Tuning a nanobody against a MIP18 family-like protein

The target was a MIP18 family-like domain-containing protein from the TACK group: MKNVEERVLAALKKVLDPELGVNVVDLGLLRGIEISEGPIIKIKMTLTTPGCPMGFFILGMAKKKVEEEVKEAKEVSVKLVLDPPWTPLDLTEEGRRILKERLNYDPVELYLKRYGPKKEG

The starting nanobody, numbered sequentially like the target, was: EVQLVESGGGLVQPGRSLTLSCAASGFDVGKYAAGWYRQAPGKQRELVAAIFKDDTILADSVKGRFTISRDNAKNSIYLQMNSLRPEDTALYYCAAEKSSLSLEAYWGQGTQVTVSS

All structures and shifts in binding described here were predicted by computation, and none was confirmed by measurement.

The first candidate made the binder changes A34T+E97S+S99N. A34 in CDR1 had no stable contact, while in CDR3, E97 lay against target C52, P53 and M54, hydrogen bonding to the M54 backbone, and S99 touched target E19 and L20. The predicted affinity exceeded that of the start, making this the baseline. S97 kept the backbone bond, N99 added a hydrogen bond to target E19, and T34 made no lasting contact. Either CDR3 change could plausibly have helped.

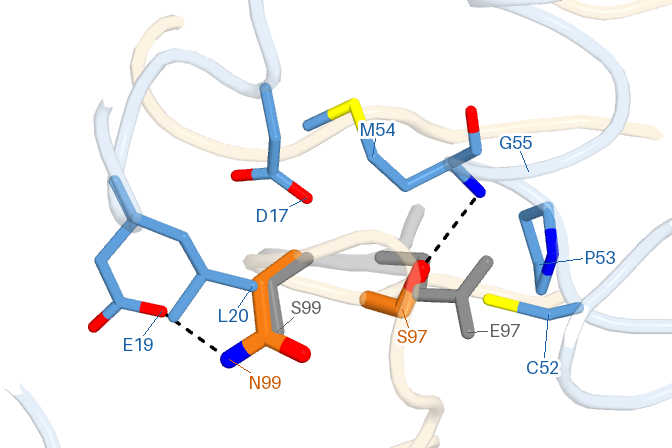
S99N and E97S near target E19, L20, P53 and M54, with old side chains gray, new ones orange and target residues blue. Each close-up shows one of several predicted models, with close polar atoms joined by dashes; a bond that most other predictions lack is treated as absent in the text.

S97E reversed just the change at the serine touching target P53 and the M54 backbone. It was predicted to hinder binding, so serine stayed. Glutamate kept the bond and regained packing against target C52 and M54, which suggests that placing a charge beside this nonpolar patch cost more than the extra contact returned.

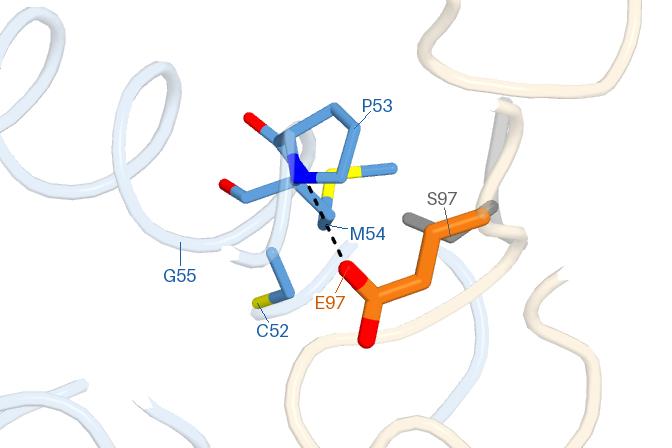
S97E beside target C52, P53 and M54.

K98Y+N99W replaced a CDR3 lysine salt-bridged to target E19 and the asparagine hydrogen bonded to it. Afterward, modelled affinity was far lower, and the pair was dropped. The binder could not be placed reliably, though trading E19's polar partners for bulky rings was a plausible cause.

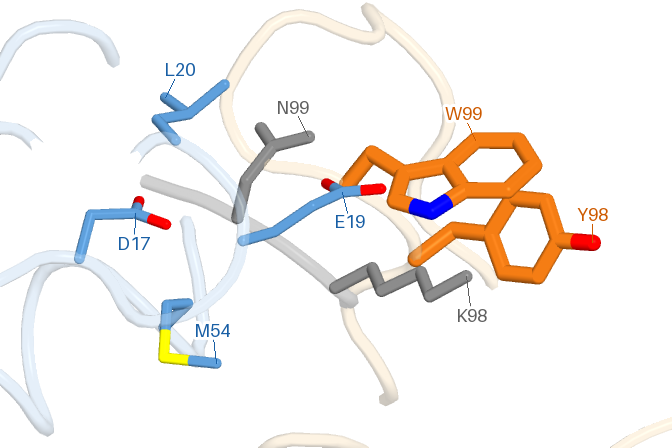
N99W and K98Y laid onto the earlier pose, near target E19 and L20.

F52M+S97W+K98N changed the CDR2 ring resting on target P18, M54 and F57, the serine at target M54, and the lysine paired with target E19. Predicted affinity trailed the baseline by a wide margin, with no dependable binding geometry. Tryptophan may have been too large for the serine's place, but its effect was not isolated.

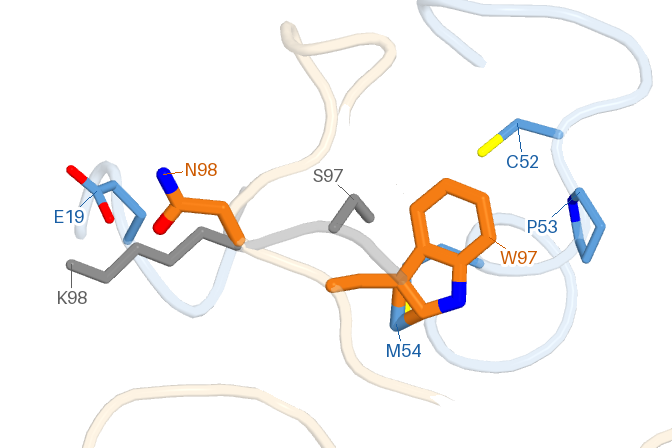
S97W and K98N near target E19, P53 and M54.

S100P altered a CDR3 serine that hydrogen bonded to target D17 through its side chain and to target D17 and T48 through its backbone. It hindered predicted binding and was not kept. Proline packed against target D17, M54 and I58 and made backbone bonds to target T48 and T49, but the D17 bonds vanished, as did binder S97's bond to target M54. Proline lacks a backbone NH, which probably mattered here.

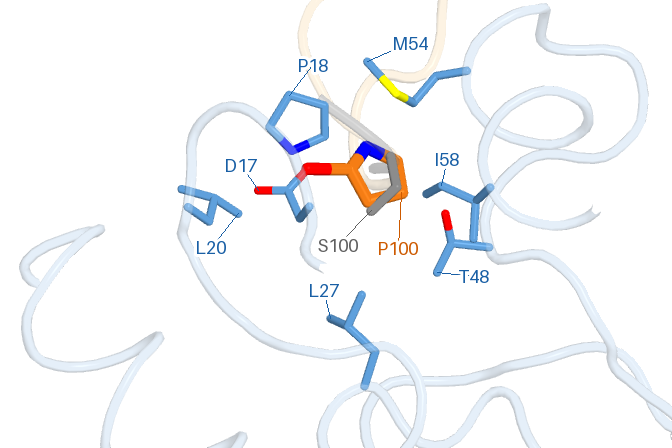
S100P among target D17, T48, M54 and I58.

A33S+I57F changed a CDR1 alanine touching target M54 and a CDR2 isoleucine lying against target F57, G60 and K64. Computed affinity fell sharply, and no convincing complex emerged. Added polarity or added bulk could each have disturbed this largely hydrophobic contact.

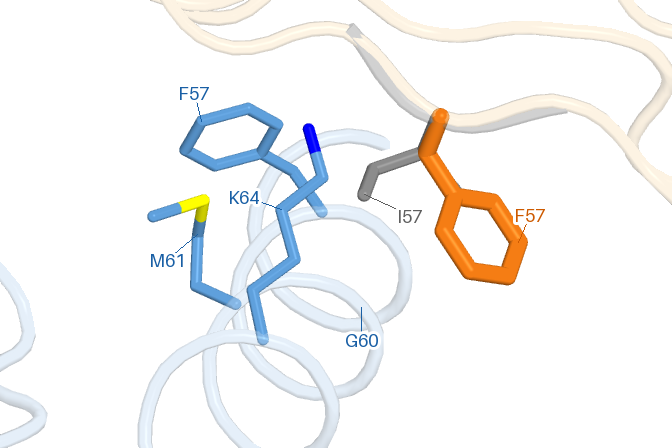
Binder I57F laid onto the earlier pose, near target F57, G60 and K64.

F52Y+S100A added a hydroxyl to the ring on target P18, M54 and F57, and removed the one bonded to target D17. Predicted affinity surpassed the baseline's, and both changes were carried forward. Y52 still met target M54 and F57, and A100 kept the backbone bonds to target D17 and T48, so the serine hydroxyl appeared dispensable. Elsewhere, framework Y37 gained a bond to the target P50 backbone and binder T56 lost its bond to target K64, leaving the source of the gain unclear.

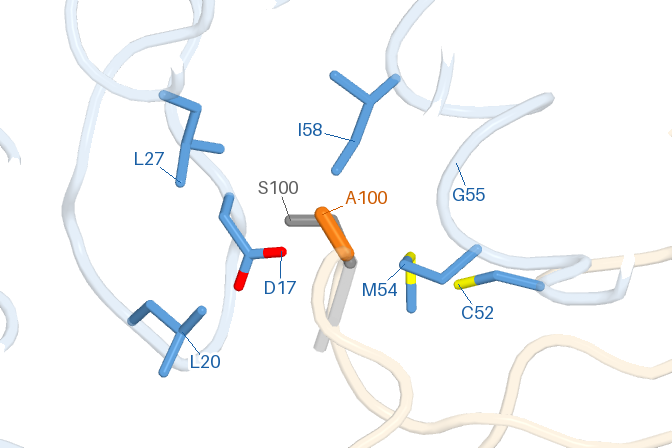
S100A near target D17, L20 and I58.

I51N replaced a CDR2 isoleucine that only grazed target F57. It was roughly binding-neutral in the prediction, and the baseline stayed. Asparagine was just as peripheral, which probably explained the indifference.

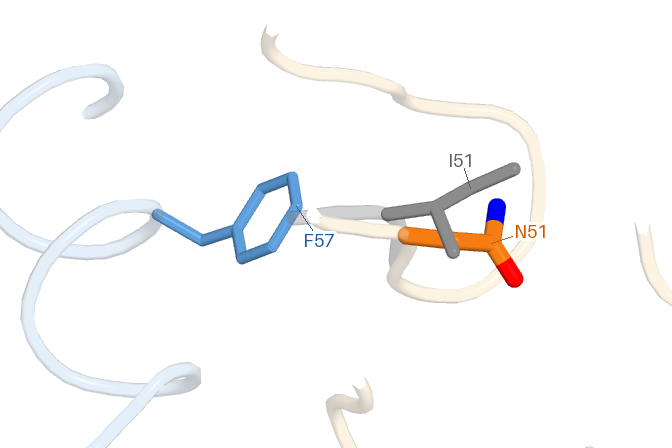
I51N near target F57.

D55R+S102G changed a CDR2 aspartate against target F57 and a CDR3 serine against target C52. Expected affinity was higher afterward, and this became the baseline. R55 stayed on target F57, while G102 only brushed target C52. Arginine generally suits an aromatic neighbor better than aspartate does, though glycine might also have eased the loop's shape.

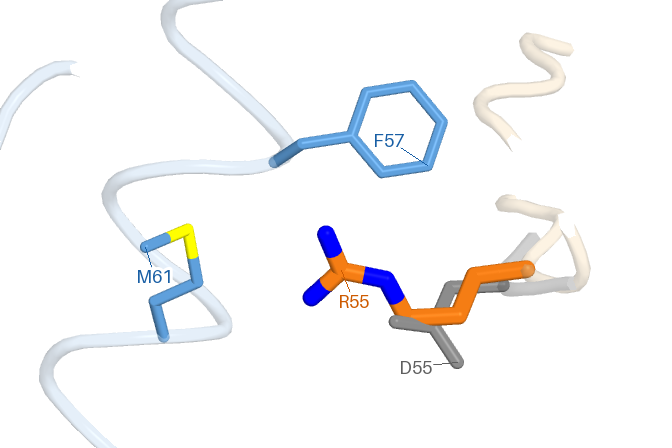
D55R beside target F57 and M61.

Y52P+S97D replaced the ring on target M54 and F57 and the serine by target C52 and M54. Modelled affinity fell far short of the baseline, and the binder had no trustworthy placement. Losing the ring and bringing an acid back to position 97 were both likely liabilities.

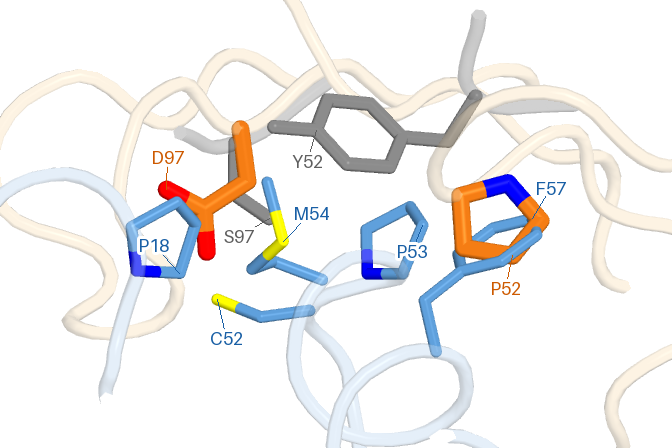
S97D and Y52P laid onto the earlier pose, near target C52, M54 and F57.

R55D+N99S restored starting residues where arginine met target F57 and asparagine bonded to target E19. The pair was predicted to hinder binding severely. D55 touched target F57 and M61, while S99 remained against target E19 and L20 without the hydrogen bond. That fit a useful role for R55, N99 or both.

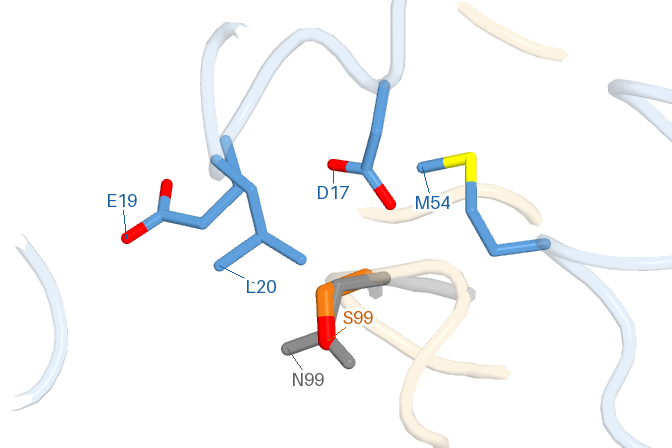
N99S near target E19 and L20.

K31D reversed the charge of a CDR1 residue with no persistent target contact. Predicted affinity rose, and the change was kept. Aspartate made no steady contact either, so the contacts did not explain the gain.

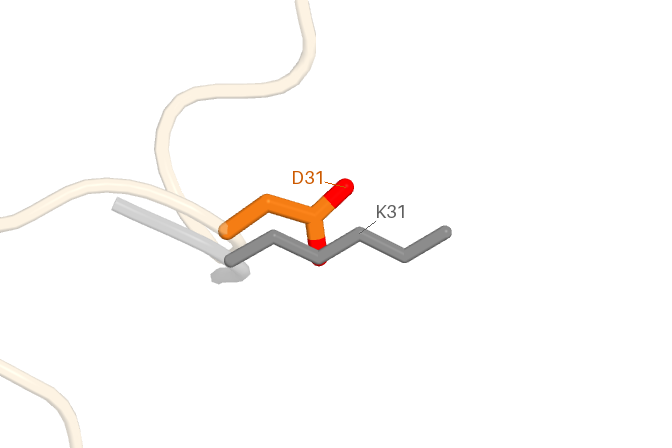
K31D, with no target residue close enough to draw.

A33Y changed the alanine nestled against target P53, M54 and F57. Its computed affinity lagged far behind the baseline, and no reliable complex was found. There was probably too little room for a tyrosine ring.

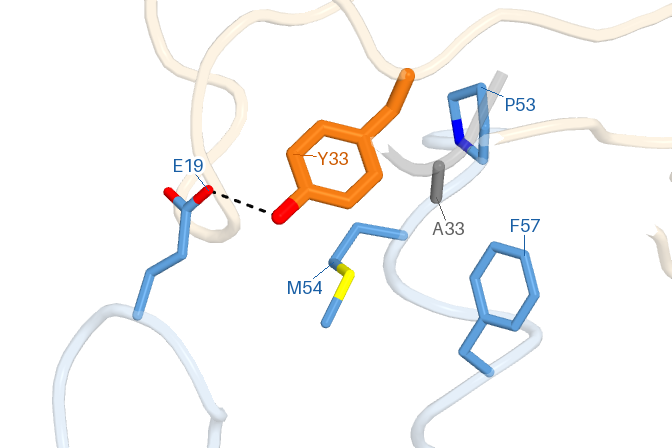
A33Y near target P53, M54 and F57.

E104G removed a CDR3 side chain that had no regular partner on the target. It helped predicted binding and joined the baseline. Glycine had no partner either, so altered charge or loop flexibility could only be guesses at the cause.

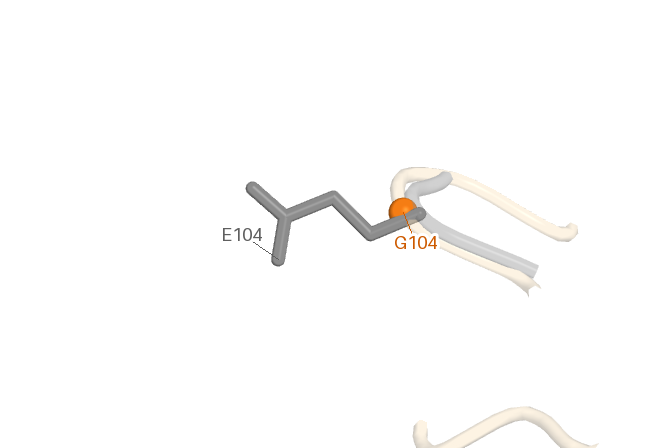
E104G, with no target residue near enough to show.

T34S+S97E+L101D changed a threonine skimming target P53, the serine bonded to target M54, and a CDR3 leucine seated among target L20, L27 and W86. Modelled affinity was much lower, with no credible bound arrangement. S97E had already been unfavorable alone, and putting aspartate into a hydrophobic pocket likely added to the cost.

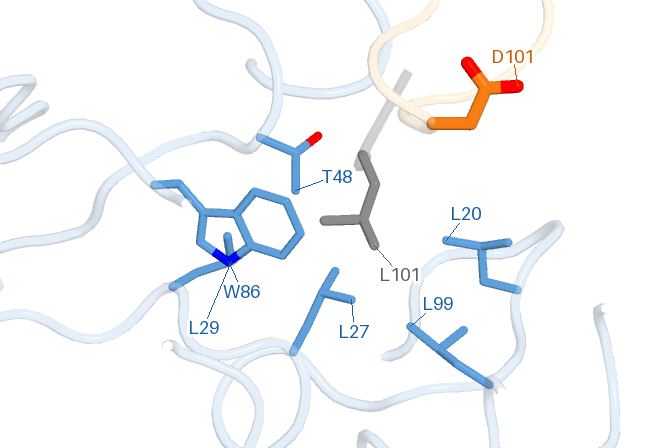
L101D among target L20, L27 and W86.

N99G+L103V shortened the asparagine bonded to target E19 and a CDR3 leucine touching target L20 and the target's own L103. Predicted affinity was far below the baseline's. G99 reached target E19 only through a backbone bond, and V103 had no consistent contact. Either lost side-chain interaction could have been responsible.

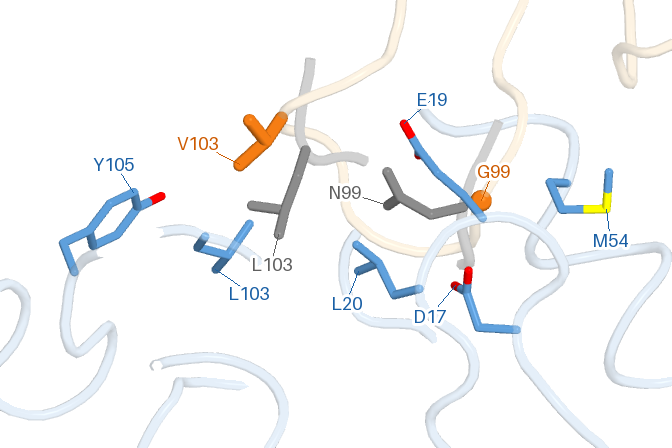
Binder N99G and L103V near target E19, L20 and L103.

Y52K+A96L+K98W replaced the ring on target M54 and F57, a CDR3 alanine just reaching target P53, and the lysine against target E19. Together they greatly hindered computed binding and left the binder's position uncertain. A charge on the hydrophobic patch or crowding in CDR3 may have been to blame.

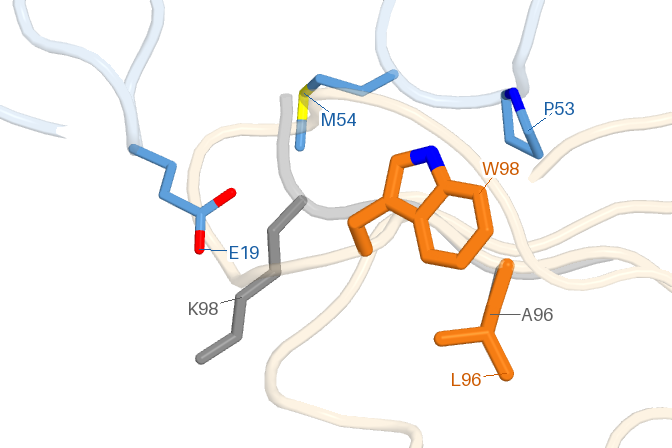
K98W and A96L laid onto the earlier pose, near target E19, P53 and M54.

Y52Q+S97I+A100R changed that same ring, the serine bonded to target M54, and the alanine that touched target I58 and bonded through its backbone to target D17. Expected affinity dropped steeply, without a well-defined complex. Isoleucine cannot form a side-chain hydrogen bond and arginine may not have fit, but the effects could not be separated.

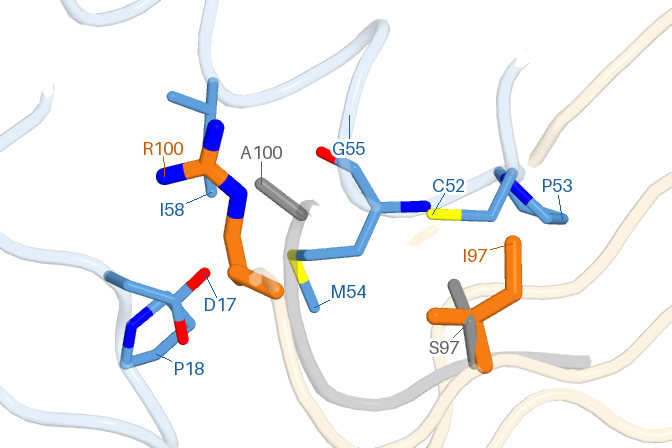
A100R and S97I laid onto the earlier pose, near target D17, M54 and I58.

S97D alone replaced the serine touching target C52 and bonded to the target M54 backbone. Its predicted affinity trailed the baseline by far. Aspartate kept the bond and added packing against target P53 and M54, while framework W107 lost touch with target P50. As with glutamate, the likely penalty was burying an acid among nonpolar residues.

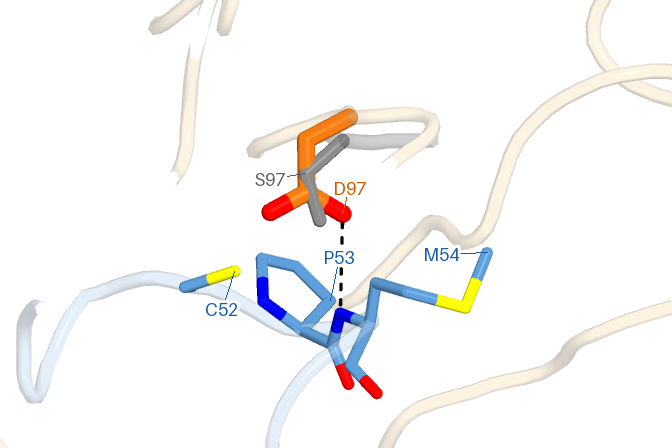
S97D beside target C52, P53 and M54.

The best design overall carried K31D+A34T+F52Y+D55R+E97S+S99N+S100A+S102G+E104G, had a confidently modelled interface, and was predicted to bind far better than the start: EVQLVESGGGLVQPGRSLTLSCAASGFDVGDYATGWYRQAPGKQRELVAAIYKDRTILADSVKGRFTISRDNAKNSIYLQMNSLRPEDTALYYCAASKNALGLGAYWGQGTQVTVSS

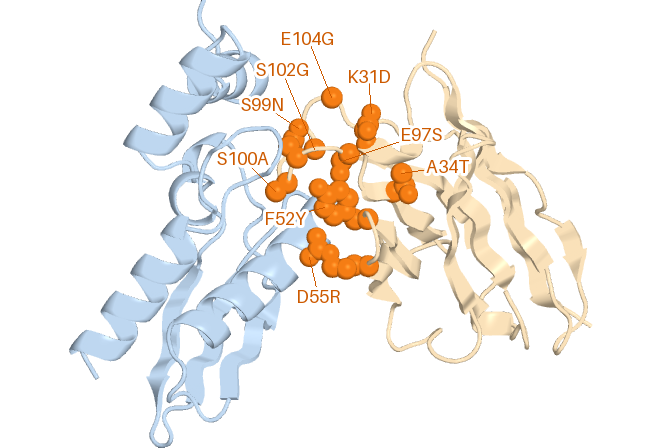
The final complex, with the target pale blue, the binder pale orange and side chains that differ from the start as orange spheres.

The predictions favored a binder that covered the target's P53, M54, F56 and F57 with mostly nonpolar surface, using a small A33, an aromatic residue at 52, and I57, supported by framework Y37 and L47. The clearest preference was at binder position 97, where a small, neutral serine bonded to the target M54 backbone and both acids fared worse despite touching more.

Further along CDR3, the favored design offered K98 and a hydrogen-bonding N99 to target E19, a small residue at 100 with its backbone free to bond to target D17, and leucines at 101 and 103 for the hydrophobic surface around target L20. Several of these preferences, like those for the ring at 52 and for R55 beside target F57, rested on combined changes. D31 and G104 each helped without steady contact. The predictions argued against acids at 97, a large ring at 33 and proline at 100, and more tentatively against charge at 101, bulky replacements across 96 to 100, or trimming 99 and 103.